# Side-chain chemistry at a minibinder's strand and helix interface

An exposed strand edge poses two chemical problems: its backbone needs hydrogen-bond partners, and its mix of nonpolar and charged side chains needs compatible neighbours. Here the edge belongs to the beta-lactamase hydrolase-like protein phosphatase-like domain-containing protein from Marinicella, and its partner is a 72-residue minibinder.

Target sequence: MIKQLLTFSLLFSSWAHADKALPQVADAFEVDSGVIISAQPSPEDLKTLQEYGVKAVINSRTDTEMEQLDFNESRWLQTADMAYQQVAIGAQESYSVAKLTAFNEAMIKAREQAGDAPVLLHCRSGHRSSQLYAAWLVKYQGLTPDEALAKVKPAGWWPMPMEQLLGQKLSVRIADENATTEE

Starting binder: SIEELREKHLEKLKKFVRLFKRYRERVERGAGEGSEETRELEEELSRLYRKLQKEEEESKEILPYLEFKWEP

All structures and mutation effects here come from computation, with no experimental measurement.

The binder's C-terminal strand pairs with target residues K169 to A175, while its first helix lies against target P159, M160, V172 and I174. Each round mutates the baseline, meaning the best design so far, and only beneficial rounds carry forward.

## Round 1: F68I + K69E

This pair of strand mutations is predicted to be neutral. Binder I68 gives up target P159 but reaches P145, D146, L149 and W158. Binder E69 replaces a like-charge encounter with target R173 by a salt bridge. Gains and losses may cancel, though the pairing hides each mutation's share.

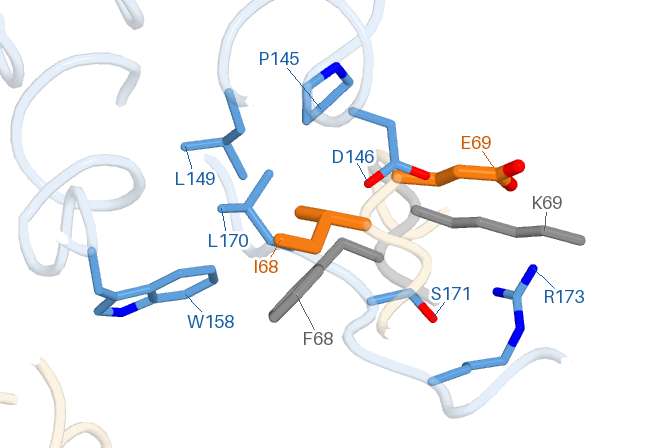
F68I + K69E near target P145, W158, L170 and R173, with old side chains gray, new ones orange and target residues blue. Each close-up shows one of several predicted models, with close polar atoms joined by dashes; the text counts only contacts that most of the models share.

## Round 2: Y65L + E67F

The predicted effect is deleterious. Both binder residues keep their strand pairing, but L65 loses the hydrogen bond to target E177, and F67 cannot form the salt bridge to R173. Binder R6 also loses its bridge to target D176. This end of the site appears to suit polar partners.

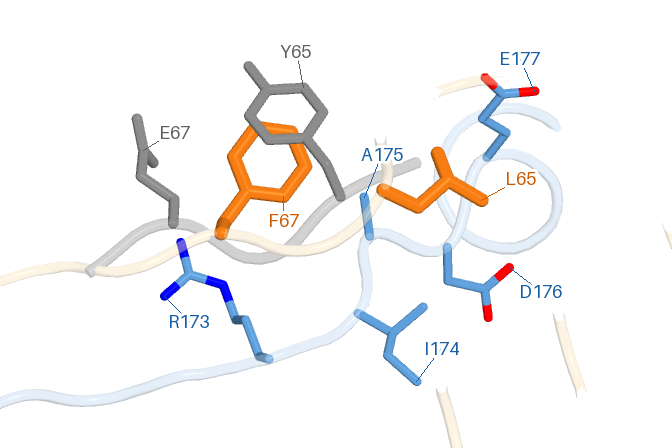
Y65L + E67F beside target R173, A175 and E177.

## Round 3: L45F

L45F, in the binder's second helix, is predicted to be neutral. Neither side chain touches the target consistently, which probably leaves the added ring little to contribute.

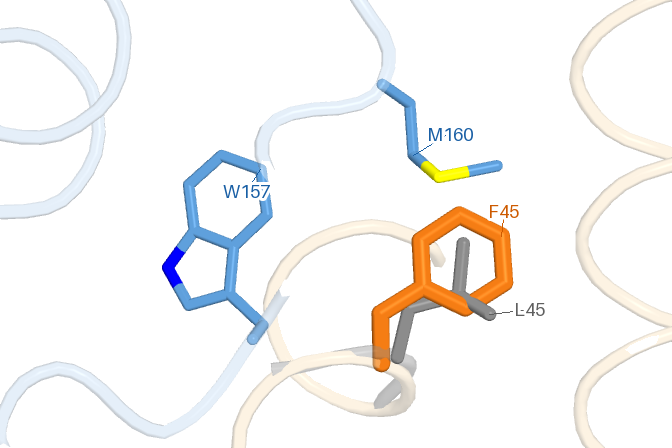
L45F near target W157 and M160, with the old binder superimposed on the new pose.

## Round 4: R24Q + E61D

Together these mutations have a neutral predicted effect. In the first helix, binder Q24 trades a salt bridge with target E163 for a hydrogen bond and still bonds to the L170 backbone. Binder loop residue 61 reaches target N178 through its backbone, a contact that survives the shorter side chain.

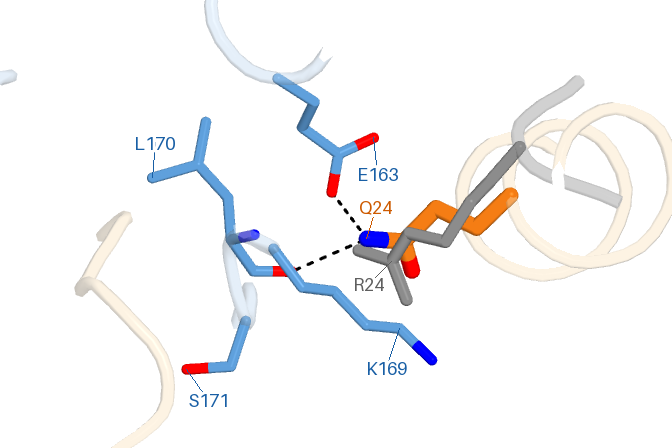
R24Q beside target E163 and L170.

## Round 5: F16H + E33Q

The prediction for this pair is neutral. Binder residue 16 grazes target P159 before and W158 after, while loop residue 33 loosens its contact with target S94. Both seem peripheral in this baseline.

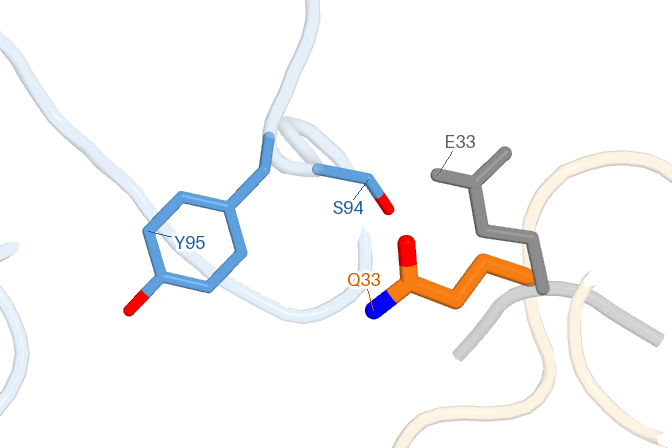
E33Q near target S94 and Y95.

## Round 6: F20K + P64G

This combination is predicted to be deleterious. Binder K20 abandons the ring's contacts with target P159 and V172 for M160, L170 and a salt bridge to E163. In the loop, G64 loses proline's contact with target D176. The pose shifts, and binder L10 and V17 leave target I174. Either the new charge or a more flexible loop could be responsible.

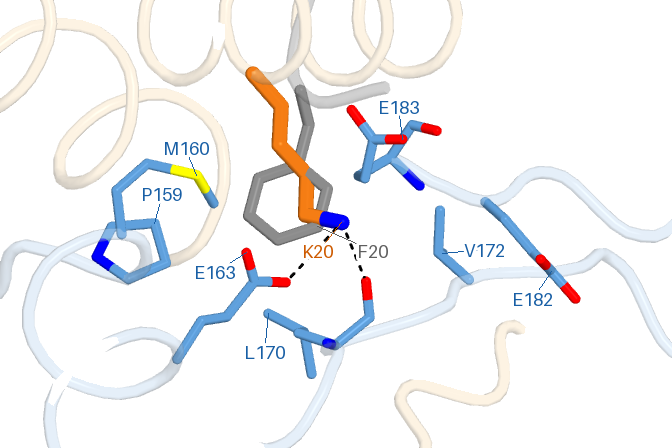
F20K among target P159, M160, E163, L170 and V172.

## Round 7: E71V

A neutral outcome is predicted for E71V. Just past the binder's strand, valine keeps the backbone hydrogen bond with target K169 and still rests against K169 and S171, suggesting that the acid is dispensable.

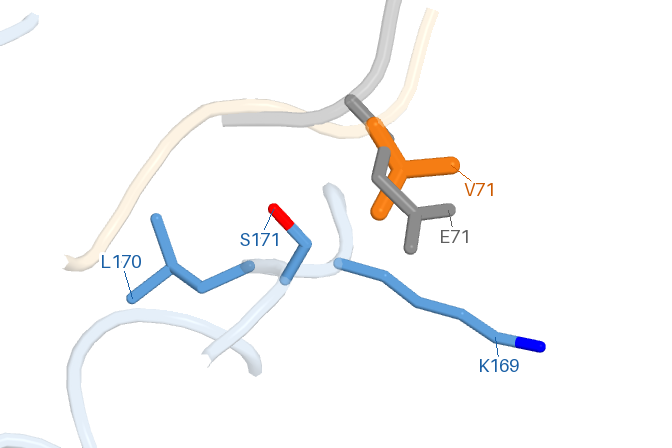
E71V alongside target K169, L170 and S171.

## Round 8: Y49W + E61R

These mutations are predicted to be neutral. On the second helix, binder W49 keeps target P159, adds W157 and W158, and hydrogen-bonds to the W157 backbone. Binder R61 retains the backbone bond to target N178. The contacts do not explain why broader coverage brings no gain.

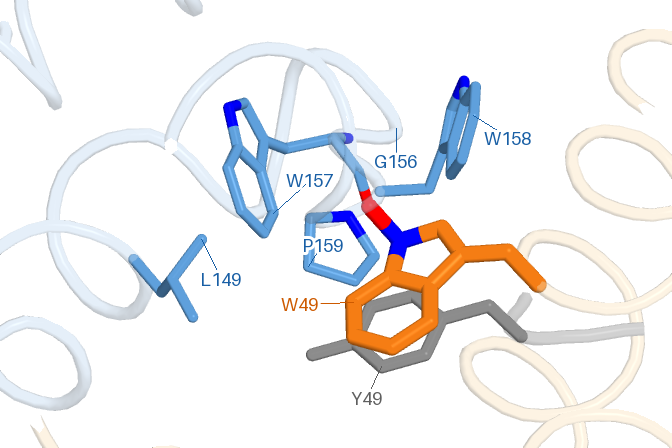
Y49W beside target W157, W158 and P159.

## Round 9: F20D + G34L

The pair comes out neutral in the prediction. Binder D20 only brushes target M160 and V172, and loop residue 34 remains marginal. Tolerating an acid here is surprising, and suggests that losing the F20 ring does not alone explain round 6.

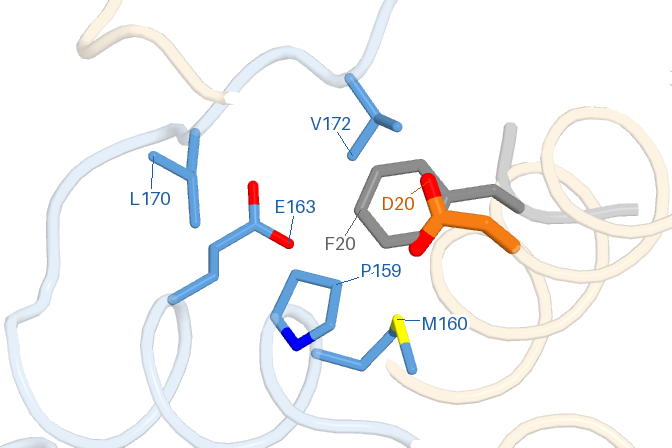
F20D near target P159, M160 and V172.

## Round 10: R24Q + V27M

Changing these first-helix positions is predicted to be neutral. Binder Q24 again hydrogen-bonds to target E163 and the L170 backbone, while M27 meets target Q164 just as valine does. The starting design remains the baseline.

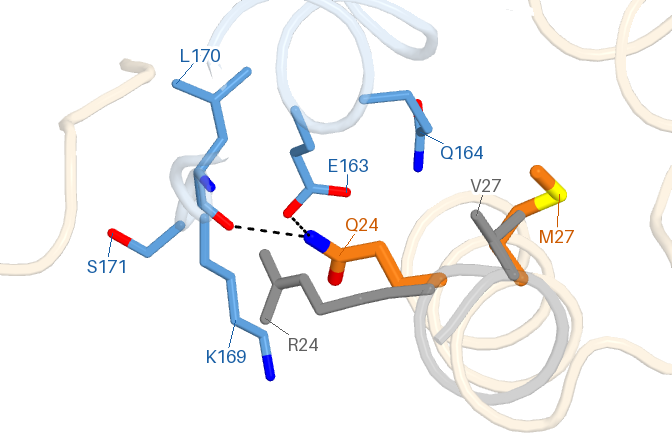
R24Q + V27M facing target E163, Q164 and L170.

## Round 11: W70V

W70V is predicted to be beneficial and enters the baseline. This binder strand residue keeps target P145, Q168 and L170 while giving up M162, L166 and K169; elsewhere, binder S46 meets target W157. Valine's β-branched shape favours strands and may fit more easily than the bulky indole, despite its shorter reach.

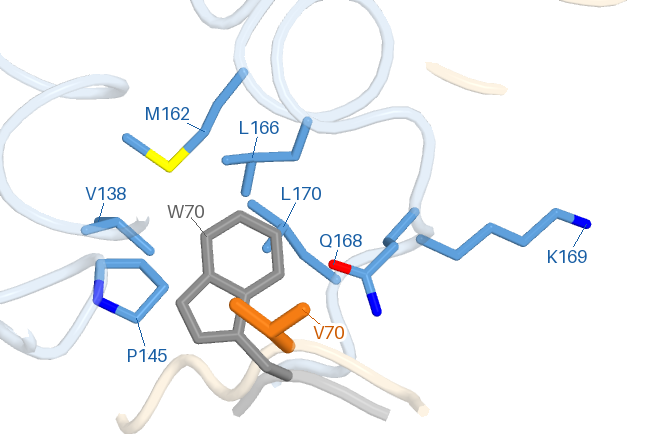
W70V among target P145, M162, L166, Q168 and L170.

## Round 12: R24Q + Y65R

A beneficial effect is predicted, and both mutations join V70 in the baseline. Binder Q24 makes its familiar hydrogen bonds. R65 keeps the backbone pairing with target A175 but loses tyrosine's contacts with E177. Elsewhere, binder Y49 gains target P159 and the I62 backbone bonds to target N178, while S46 leaves W157.

The earlier neutral rounds containing R24Q hint at a role for R65, perhaps through attraction to the acidic target D176 and E177. Those rounds use another baseline, however, so neither mutation is isolated.

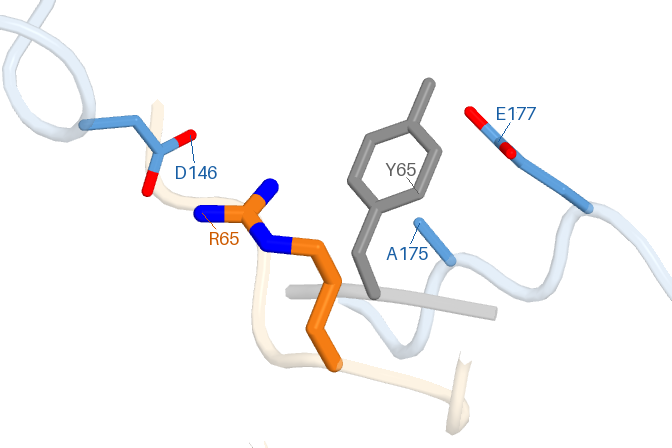
Y65R near target D146, A175 and E177.

## Round 13: P64L

This loop mutation is predicted to be neutral. Binder L64 keeps target D176 and adds I174, and R65 forms a salt bridge with target E177. Binder R6 loses its bridge to D176 and I62 its bond to N178, plausibly offsetting the gains.

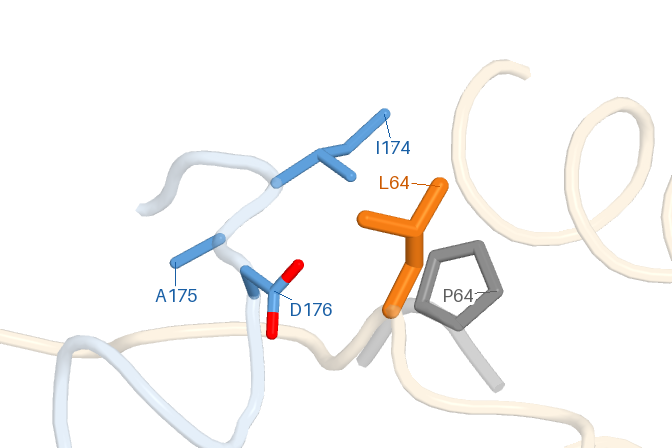
P64L beside target I174, A175 and D176.

## Round 14: V27I + V70L

The predicted outcome is neutral. Binder residue 27 now has no persistent target contact with either side chain. L70 keeps target P145 and Q168 and exchanges L170 for V138, so a somewhat larger aliphatic group seems acceptable, even without β-branching.

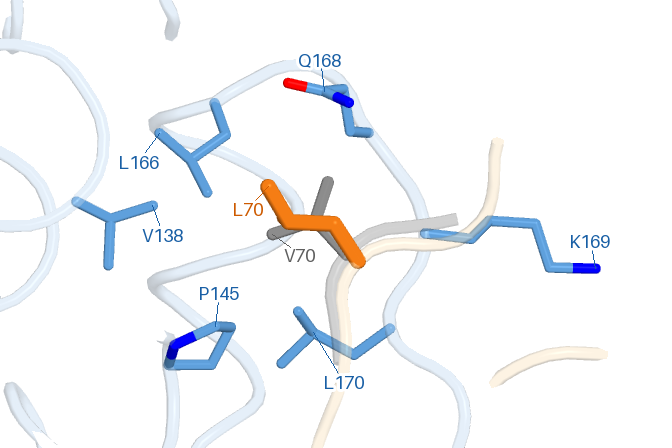
V70L among target V138, P145, Q168 and L170.

## Round 15: F16W + F68N

Prediction marks this pair as deleterious. Binder N68 gains a side-chain hydrogen bond to target D146 but loses P159, L170 and V172. Binder residue 16 moves from target W158 to P159 and V172. Lost nonpolar contact at 68 is a plausible cause, consistent with the tolerated isoleucine in round 1, although W16 may contribute.

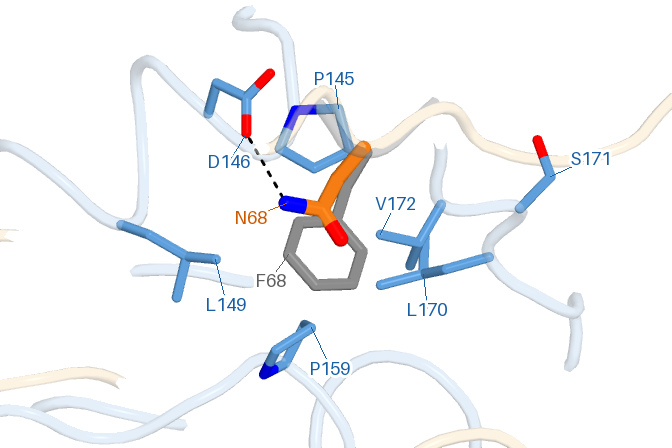
F68N near target D146, P159, L170 and V172.

## Round 16: Q24Y + V70S

These mutations are predicted to be strongly deleterious. Binder Y24 lies against target M160, E163 and K169 and hydrogen-bonds to K169, but forfeits the bonds to E163 and the L170 backbone. S70 only skims the patch that valine occupies. Losing both a polar anchor and a nonpolar contact may explain the size of the effect.

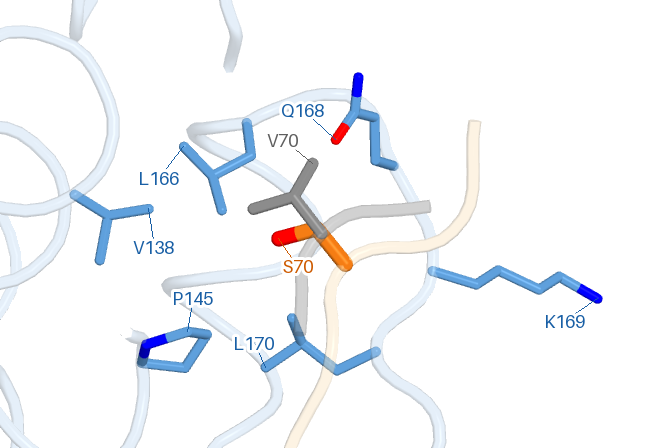
V70S among target P145, L166, Q168 and L170.

## Final design: R24Q + Y65R + W70V

The best design is the round 12 baseline. It is predicted to be far better than the start, and its interface is modelled with confidence.

Final binder: SIEELREKHLEKLKKFVRLFKRYQERVERGAGEGSEETRELEEELSRLYRKLQKEEEESKEILPRLEFKVEP

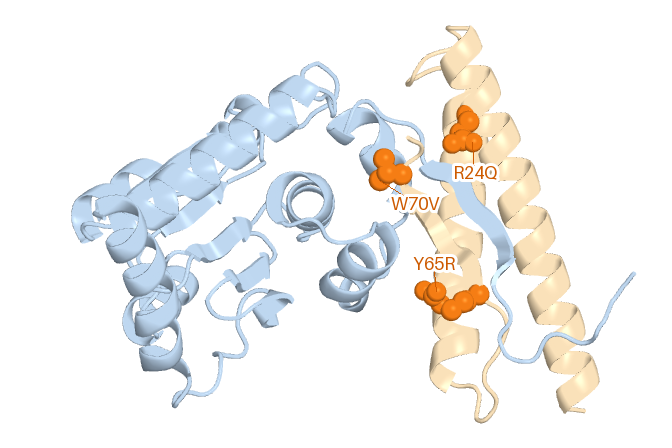
The final complex, with the target pale blue, the binder pale orange and the side chains of R24Q + Y65R + W70V as orange spheres.

## What this target wants

The predictions favour backbone pairing from binder residues 65, 67, 69 and 71 to target A175, R173, S171 and K169, respectively. Alongside, binder L10, L13, V17 and L66 cover target V172 and I174, though these positions are untested.

Binder position 70 gives the clearest lesson: a modest aliphatic side chain, valine or leucine, is preferred to tryptophan. Position 68 appears to need a hydrophobe, and position 24 a hydrogen-bond donor, such as glutamine or arginine, that reaches target E163 and the L170 backbone. The favoured strand also carries R65 near the target's acidic loop and E67 opposite target R173.

The predictions disfavour hydrophobes at both 65 and 67, as well as F20K + P64G, F16W + F68N and especially Q24Y + V70S, each judged only as a pair. Additional contacts alone, as at binder positions 49 and 64, bring no predicted benefit.